# Two Helices Against a Greasy Groove: Redesigning a Binder for a DinB-like Protein

How do you hold on to a surface that is mostly grease, but has polar groups scattered where they can't be ignored? That is the problem posed by our target, a DinB-like domain-containing protein from Bacteroidota. Its site offers hydrophobic side chains (W23, V24, L148, I156, L160), polar ones among them (Q13, N47, Q153) and a positive charge at one edge, K159. A binder has to cover the first group without stranding the others.

Every structure and every binding outcome described here is computed; nothing has been measured.

Target sequence: MNNNQLIQYLIDQLQAVQNGKLWVGANYTLKLNQIDEQQVFTRPLPNLHSVAEIISHLTLWRTETILKIRTGKGSKTDDCPENWLPNYQLIAIGWRKIRSNYEESLVEIIRLLTDKEDRFLQEKYYDTDFKGDYPFAFVLNGMLHHDLYHLGQLGIIIKLLKANKT

The starting point is a 65-residue minibinder that meets the site with two helices. Helix 1 lays L5, L9 and R12 along the target's I156 and L160, with E8 facing K159. Helix 2 runs from A29 to V48 across the rest, and a loop residue, F23, touches the target's W23.

Starting binder sequence: MDEELRRELQERARFSIEALKRFPFNNPAEYVQLAAVLRGYVGLAKAVFGKDAFDPELREEIDEF

Here is the predicted structure of the unmutated complex.
Amino acid sequence: MNNNQLIQYLIDQLQAVQNGKLWVGANYTLKLNQIDEQQVFTRPLPNLHSVAEIISHLTLWRTETILKIRTGKGSKTDDCPENWLPNYQLIAIGWRKIRSNYEESLVEIIRLLTDKEDRFLQEKYYDTDFKGDYPFAFVLNGMLHHDLYHLGQLGIIIKLLKANKT
Amino acid sequence: MDEELRRELQERARFSIEALKRFPFNNPAEYVQLAAVLRGYVGLAKAVFGKDAFDPELREEIDEF
Repeated sequence: MNNNQLIQYLIDQLQAVQNGKLWVGANYTLKLNQIDEQQVFTRPLPNLHSVAEIISHLTLWRTETILKIRTGKGSKTDDCPENWLPNYQLIAIGWRKIRSNYEESLVEIIRLLTDKEDRFLQEKYYDTDFKGDYPFAFVLNGMLHHDLYHLGQLGIIIKLLKANKT
Repeated sequence: MDEELRRELQERARFSIEALKRFPFNNPAEYVQLAAVLRGYVGLAKAVFGKDAFDPELREEIDEF
């Protein structure tokens, strides 16, 4: 009998933030559906990121989590150039591809976690950014916290972009 | 314009802190959600306004979390 209650909790929370019912407000899919595709590359203020920059940033760190689960270590630190790709590069990729990559990153995370038992969360990976061995619970909880951190910011950014169209 | 954004961020942060103080501990997932979203507002406010985004009393309360 598999003991996976903590794994299932993490999966449920990650799904809720992106696609489900969330106590703190609208999920990522609902927020992204509110923004005009022409505005996703616009920084609403010079010191704020665009929608596309945030989604690319989230996708990078989800991809790093996938790598950590598959191989036991990541490849990037927070000073890597891919952490915050500039809008001119994101425009060249295209919003549909950026959004598709973001959505597929969660599908892959869930696929990798679905067959894990809770004891997996205590297994270690090497964290290149924090420099040391950390349990998978550290990076998976971190990813959930990171999703929520940017969810609030995204709501403000979208509101600012909509106000600028008038 | 910046003053309206500053006021809104301060209102959201103040509401979040008050809710966290009163939040029943029997629902830890929603506590974590509220706390992480609050940290996002703090980060955004710092990016735009620096350390002066929030009234001093609110800033002190946030720093204690």

Each design below changes the parent, meaning the best design so far. A design that is predicted to improve on the parent replaces it; otherwise the parent stays.

## Q33L and Y41H

Should I expect Q33L and Y41H, two mutations in the binder's helix 2, to leave binding to the target intact, or change it? Change it, for the worse: predicted binding drops, and the parent stays. In the parent, Q33 hydrogen-bonds to the target's Q13 and rests on V24 and L148. L33 keeps only greasy contacts, now with L144 and L148. H41 still covers G152 and I156 and even adds a hydrogen bond to the backbone of G152. A likely reason for the drop is that leucine can't hydrogen-bond, which leaves Q13 without its partner.

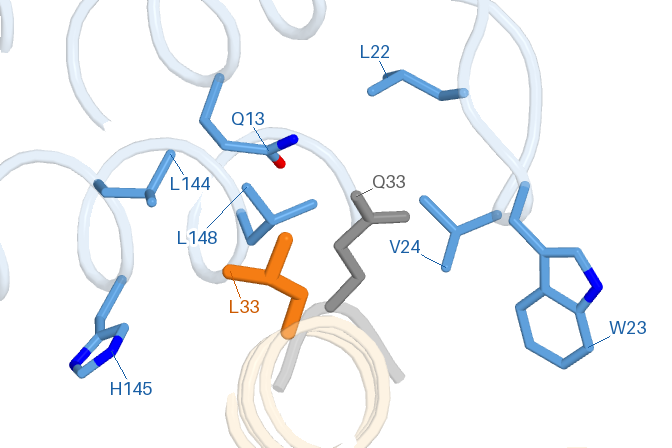
Close-up of Q33L, with the old side chain in gray, the new one in orange and the target's Q13, L22, W23, V24, L144, H145 and L148 in blue. Dashes in these pictures mark polar contacts in a single prediction; some don't hold up in repeat predictions, and the text doesn't count them.

## E30D and A36R

Does adding E30D and A36R to helix 2 leave binding unchanged? No, binding is predicted to go down, and by a lot, so the parent is kept. E30 lies against the target's W23, and A36 is a small residue sitting on L148. The model can't settle on a reliable placement for this design, so there are no new contacts to compare. One plausible problem is arginine's long, charged side chain, which has to fit where a tiny alanine met a leucine.

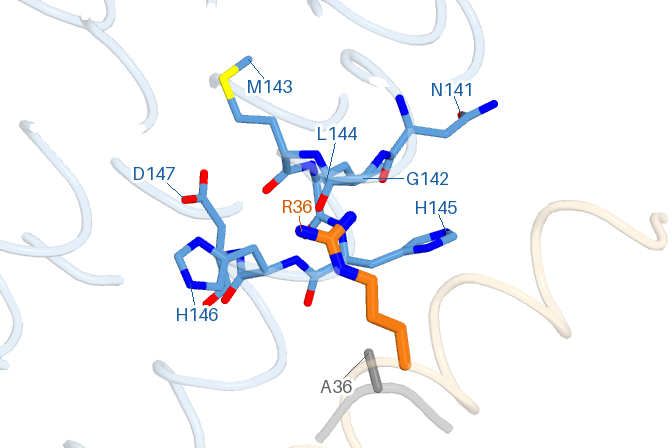
Close-up of A36R, laid onto the earlier design's pose, with the target's N141, G142, M143, L144, H145, H146 and D147.

## E8G and R39K

Tell me whether E8G, in helix 1, and R39K, in helix 2, affect how the binder binds the target. They seem to: predicted binding weakens, and the parent stands. E8 packs against the target's K159 and forms a salt bridge with it, while R39 lies on Y149. K39 still lies on Y149, but G8 has no lasting contact at all. Losing the negative charge opposite K159 probably contributes, though the two mutations were not separated.

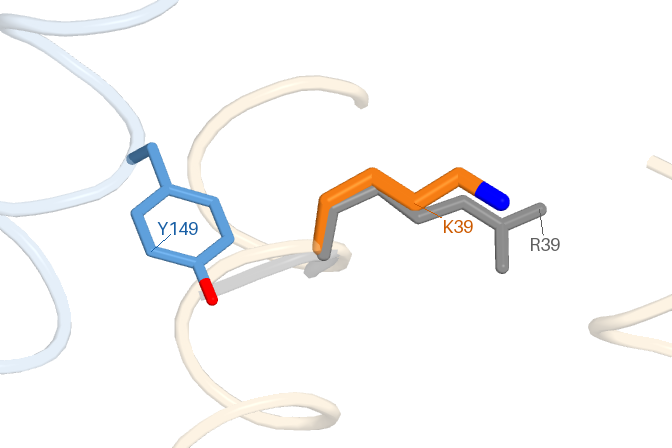
Close-up of R39K, with the target's Y149.

## E30L and G40M

Should I expect E30L and G40M to leave binding to the target intact, or change it? Change it, for the worse, with a large predicted loss; the parent carries on. E30 again starts out against the target's W23. G40, further along helix 2, has no side chain, and its backbone hydrogen-bonds to the target's Q153. Once more the modelled complex is too uncertain to read contacts from. Methionine may simply be too bulky for a spot where the helix backbone comes this close to the target.

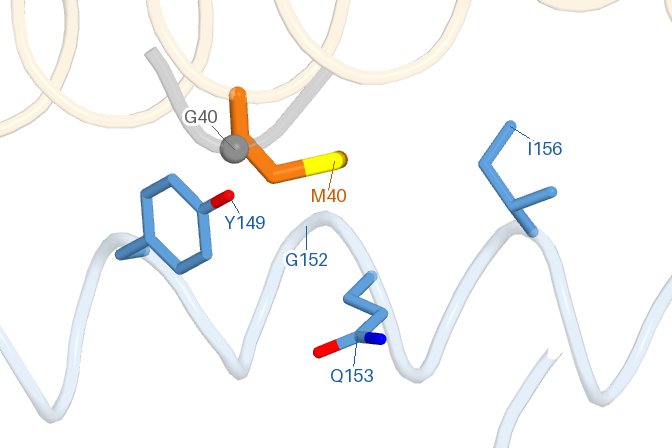
Close-up of G40M, with the target's Y149, G152, Q153 and I156.

## A36R and G40S

Does combining A36R with G40S leave binding unchanged? No, binding is predicted to fall steeply, and the parent is retained. Both positions have been changed before, each with a different companion. In the parent, A36 touches the target's L148 and G40 offers its backbone to Q153. Here too, no trustworthy placement emerges. Serine is small, so bulk at position 40 is a weaker explanation this time; the charged arginine beside L148 is the likelier suspect, but the pairing leaves that open.

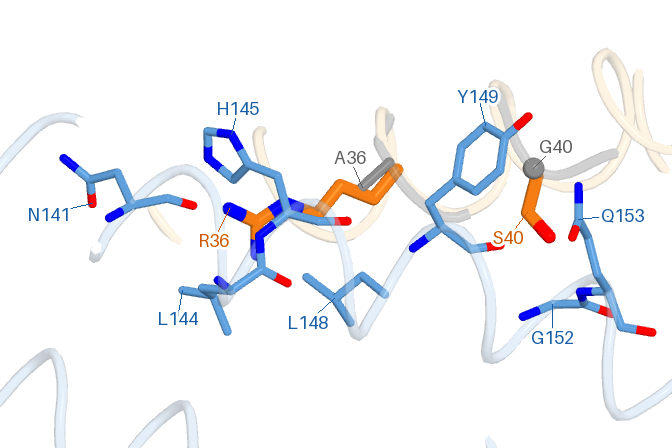
Close-up of A36R and G40S, laid onto the earlier design's pose, with the target's N141, L144, H145, L148, Y149, G152 and Q153.

## E8M and Y41F

Tell me whether E8M and Y41F affect how the binder binds the target. They seem to: binding is predicted to weaken, and the parent keeps its place. M8 still covers the target's K159 and reaches I156 as well, so it touches more of the surface than E8 did. What it can't do is form the salt bridge. F41 keeps both of tyrosine's contacts, G152 and I156. As with E8G, the missing negative charge is a reasonable explanation, since the extra greasy contact does not make up for it.

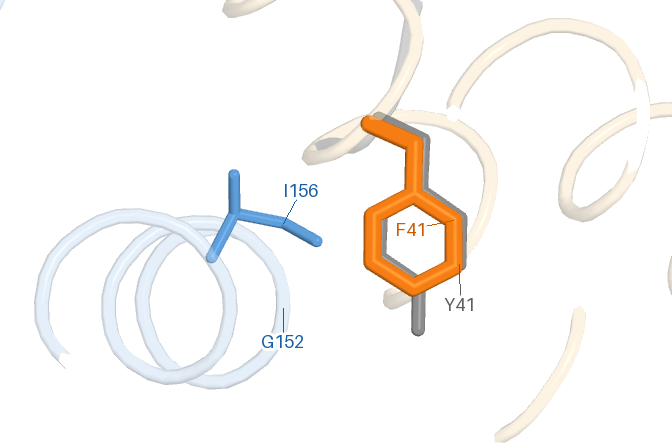
Close-up of Y41F, with the target's G152 and I156.

## A36G and L44I

Should I expect A36G and L44I to leave binding to the target intact, or change it? Leave it intact, more or less: the prediction is about level with the parent, which therefore stays. G36 only grazes the target's L148 and Y149, where A36 had packed on L148. I44 keeps every contact L44 had, with L48, Q153 and I156. Leucine and isoleucine are close in size and equally greasy, so an even result at position 44 makes sense.

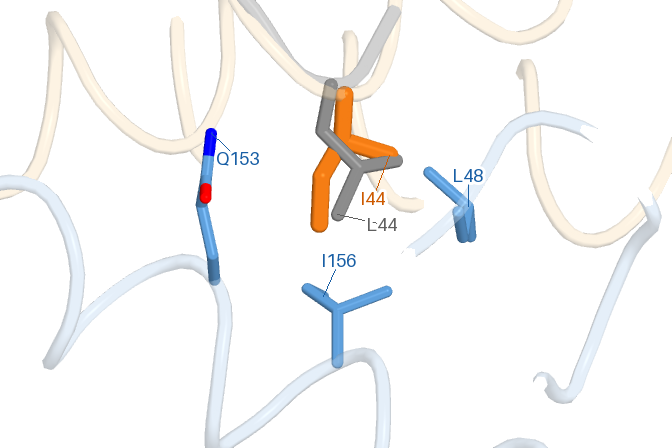
Close-up of L44I, with the target's L48, Q153 and I156.

## R12L and R39L

Does swapping two arginines for leucine, R12L and R39L, leave binding unchanged? No, binding goes down sharply in the prediction, and the parent remains. On paper, R12L looks attractive: R12 lies on the target's I156 but sits near K159, another positive charge. Yet L12 still covers I156 and L39 still covers Y149, so the listed contacts don't explain the size of the loss. It may reflect the removal of two positive charges, but that is only a guess.

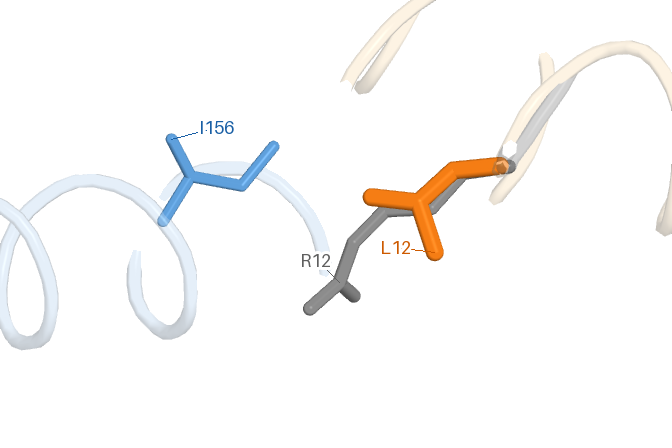
Close-up of R12L, with the target's I156.

## F23Y and E30K

Tell me whether F23Y, in the loop, and E30K, in helix 2, affect how the binder binds the target. They seem to: binding is predicted to improve, so this design becomes the new parent, carrying both Y23 and K30. Y23 loses the steady contact that F23 had with the target's W23. K30 stays against W23, N27 now joins it there, and Q33 reaches L22. A positively charged lysine can sit favorably against an aromatic ring such as tryptophan's, which may help, although F23Y could also play a part.

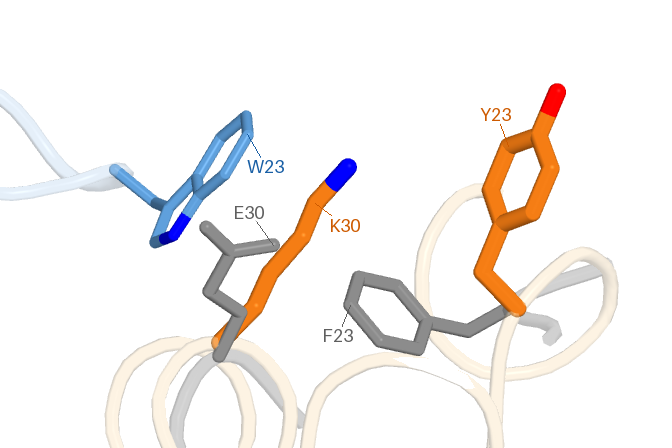
Close-up of E30K and F23Y, with the target's W23.

## V32Y and R39M

Should I expect V32Y and R39M to leave binding to the target intact, or change it? Change it, for the worse, and the predicted loss is large; the parent with Y23 and K30 stays. V32 only skims the target, while Y32 packs firmly on H145 and L148. M39 holds on to Y149. Nearby, however, Q33 loses L22, V37 loses L148 and N27 loses W23. Tyrosine is much larger than valine, so it may be gaining its own contacts at its neighbors' expense.

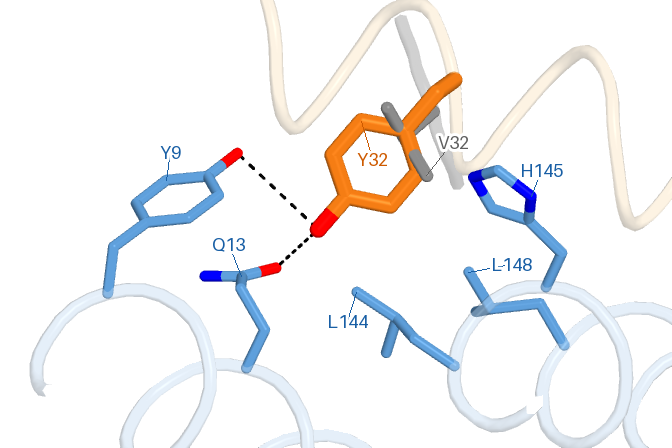
Close-up of V32Y, with the target's Y9, Q13, L144, H145 and L148.

## A47H and V48W

Does placing two bigger side chains at the end of the interface, A47H and V48W, leave binding unchanged? No, binding is predicted to go down a long way, and the parent is kept. A47 hydrogen-bonds to the target's N47 through its backbone; H47 does so through its side chain instead. W48 covers L45, N47 and L48, one residue more than V48 did. Meanwhile L44 lets go of I156. More contact at this end clearly isn't enough, and the added bulk may be disturbing the fit next door.

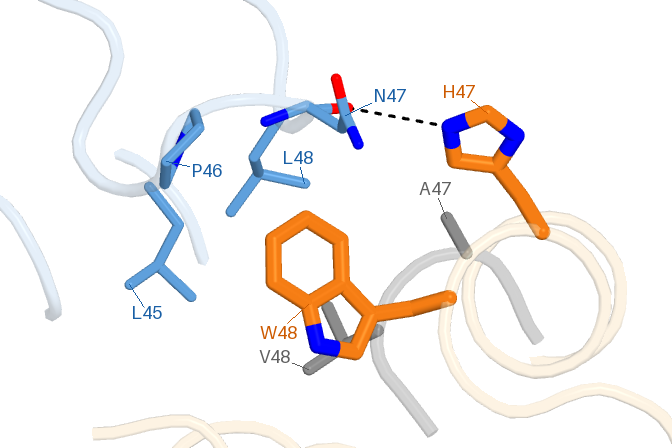
Close-up of V48W and A47H, with the target's L45, P46, N47 and L48.

## L5M and A47I

Tell me whether L5M and A47I affect how the binder binds the target. They seem to: predicted binding weakens, and the parent doesn't change. The contacts suggest the opposite. M5 touches the target's I156 as well as L160, and I47 keeps the backbone hydrogen bond to N47 while adding contact with N47 and L48. Nothing in this list accounts for the loss, so it is best left unexplained.

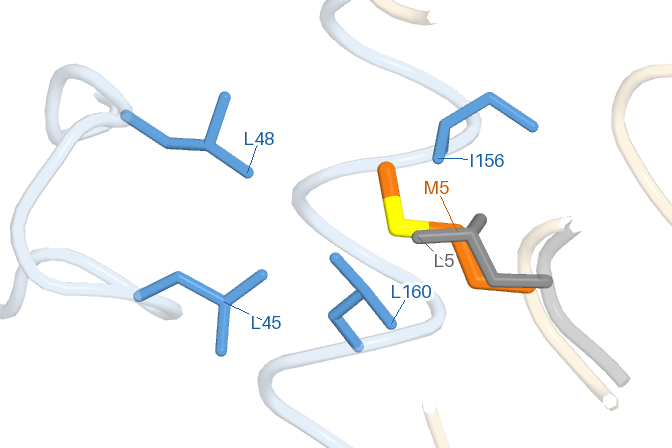
Close-up of L5M, with the target's L45, L48, I156 and L160.

## P28R and Q33H

Should I expect P28R and Q33H to leave binding to the target intact, or change it? Change it, for the worse, by a wide margin in the prediction; the parent holds. Neither P28 nor R28 has much to do with the target. Position 33 changes far more. In the current parent, Q33 hydrogen-bonds to Q13 and to the backbone of W23, and lies against L22, W23, V24 and L148. H33 keeps the bond to Q13 and the contact with L148, and loses the rest. Histidine's different shape probably can't serve all those partners at once.

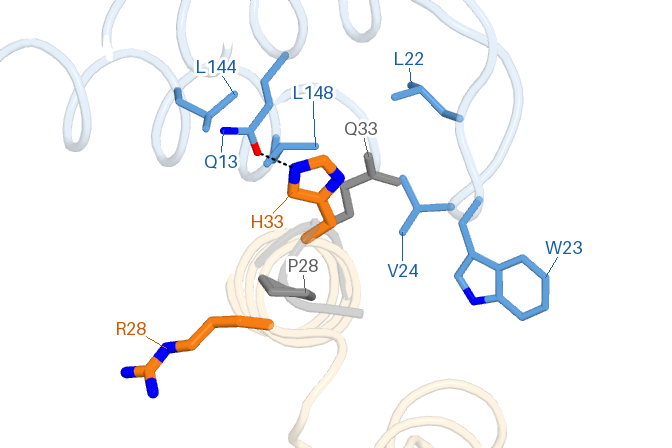
Close-up of Q33H and P28R, with the target's Q13, L22, W23, V24, L144 and L148.

## K30E and Y41K

Does K30E, which restores the original glutamate, leave binding unchanged when paired with Y41K? No, binding is predicted to go down heavily, and the parent keeps K30 and Y41. E30 moves off the target's W23 and merely brushes Y9 and Q13. K41 does touch G152 and I156, but a charged lysine is a poor match for a greasy isoleucine. Either change could be responsible.

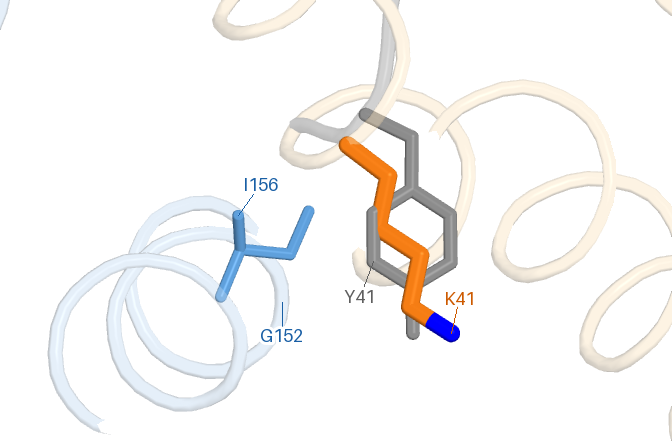
Close-up of Y41K, with the target's G152 and I156.

## A29K and A36M

Tell me whether A29K and A36M affect how the binder binds the target. They seem to: binding is predicted to weaken, and the parent remains in place. Both new side chains find partners. K29 packs on the target's Y9 and Q13, which A29 had only skimmed, and M36 reaches H145 in addition to L148. Against that, N27 loses W23 and V37 loses L148. Those losses may outweigh the gains, but the contacts can't say which mutation causes them.

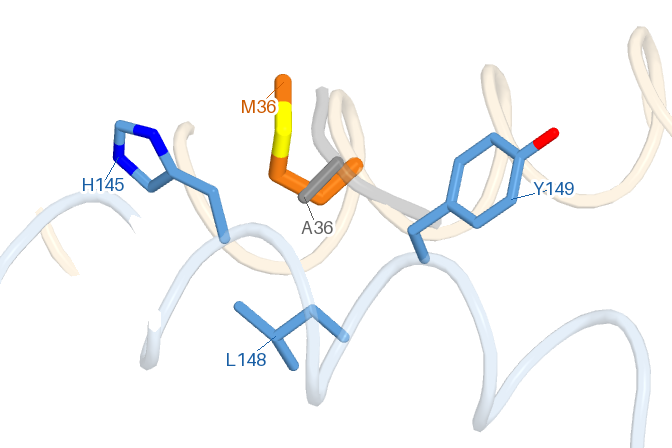
Close-up of A36M, with the target's H145, L148 and Y149.

## L34I and A36F

Should I expect L34I and A36F to leave binding to the target intact, or change it? Change it, for the better: predicted binding rises, and the design with I34 and F36 becomes the new parent, still carrying Y23 and K30. I34 only grazes the target's V24, which L34 had packed on. F36 covers both H145 and L148, where A36 reached L148 alone, and Y41 regains I156. A large, greasy aromatic ring suits a leucine and a histidine, so F36 is a plausible source of the gain, though L34I came along with it.

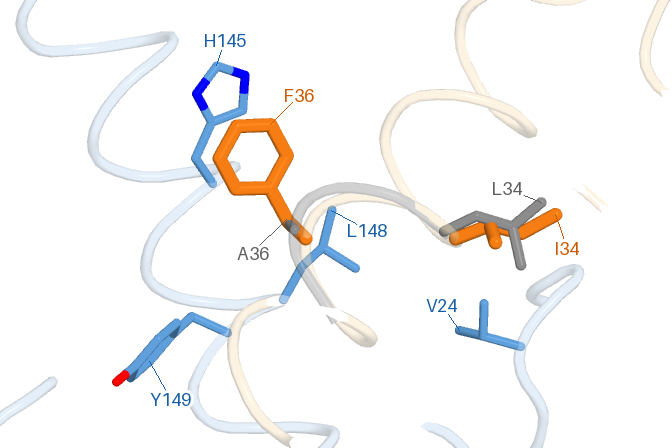
Close-up of A36F and L34I, with the target's V24, H145, L148 and Y149.

## A47Y and V48R

Does changing the end of helix 2 with A47Y and V48R leave binding unchanged? No, binding is predicted to drop severely, and the parent stays. The backbone hydrogen bond from A47 to the target's N47 disappears, and Y47 only brushes N47 and L48. R48 abandons L45 and L48, which V48 had covered, and the whole binder shifts in its modelled position. Placing a charged arginine where a greasy valine met two leucines is a likely part of the trouble.

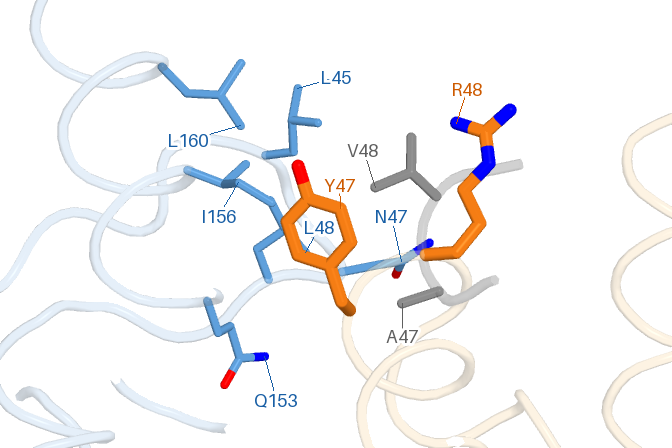
Close-up of V48R and A47Y, with the target's L45, N47, L48, Q153, I156 and L160.

## R12F and R39E

Tell me whether R12F and R39E affect how the binder binds the target. They seem to: binding is predicted to weaken dramatically, and the parent is unchanged. F12 leaves the target's I156 and just skims V24. E39 still lies on Y149, despite its reversed charge. The disruption spreads, as L5 loses L160, E8 loses its packing on K159 and G40 loses its backbone hydrogen bond to Q153. Bulky F12 may be pushing helix 1 out of place.

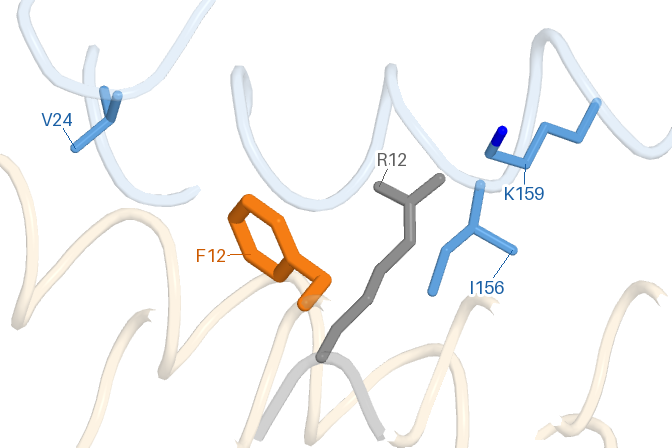
Close-up of R12F, with the target's V24, I156 and K159.

## E8W and R12N

Should I expect E8W and R12N to leave binding to the target intact, or change it? Change it, for the worse, with a large predicted loss, so the parent stands. W8 covers the target's I156 and K159 but gives up the salt bridge. N12 has no lasting contact, where R12 had packed on I156. Asparagine is shorter than arginine, which may be why it falls short, and the lost charge pairing at position 8 probably adds to the damage.

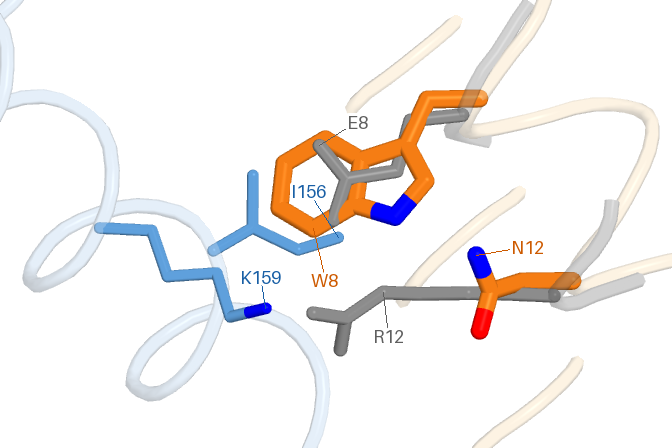
Close-up of E8W and R12N, with the target's I156 and K159.

## The design that comes out on top

The overall best is the parent that contains F23Y, E30K, L34I and A36F. It is predicted to bind far better than the starting design, and its modelled interface is confident.

Final binder sequence: MDEELRRELQERARFSIEALKRYPFNNPAKYVQIAFVLRGYVGLAKAVFGKDAFDPELREEIDEF

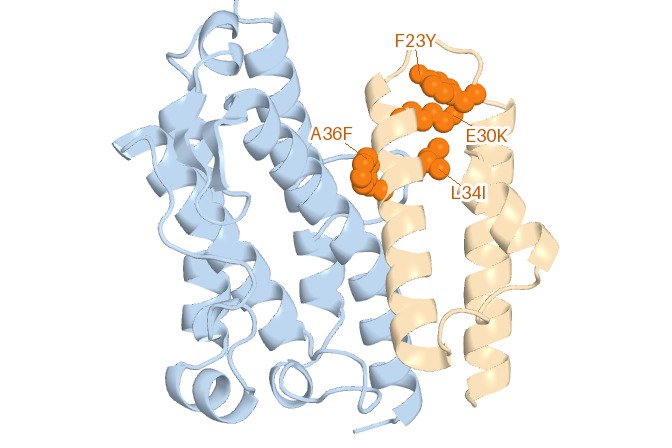
The whole final complex, with the target in pale blue, the binder in pale orange and the side chains that differ from the start as orange spheres.

## What this target wants from a binder

In helix 1, the predictions favor a negative charge at position 8, facing the target's K159. Glycine, methionine and tryptophan all lose the salt bridge, and all three designs fall. L5 and L9 supply grease for L160 and I156. R12 is best left alone despite its nearness to K159: leucine, phenylalanine and asparagine all came with large losses, though always alongside another mutation.

In helix 2, position 33 calls for a polar side chain that can bond to Q13 while lying against its greasy neighbors, and glutamine does this better than leucine or histidine appear to. Lysine looks good at position 30, against W23. Position 36 seems to welcome a large aromatic in phenylalanine, while arginine there goes with severe losses. Methionine's poorer showing came with A29K, so it remains an open question.

G40 is worth keeping, since its backbone meets Q153 and both replacements did badly, albeit in company. Tyrosine remains the choice at 41, and a greasy residue of leucine's size at 44. At 47 and 48, small alanine and modest, greasy valine are favored over anything bulkier or charged. R39 is also worth keeping, although its contact with Y149 survives every swap and so can't explain why.

The broader lesson is to avoid judging a mutation by the contacts it adds. Several designs here touch more of the target and are still predicted to bind it less well, often when a charge pairing is lost or neighboring residues are displaced.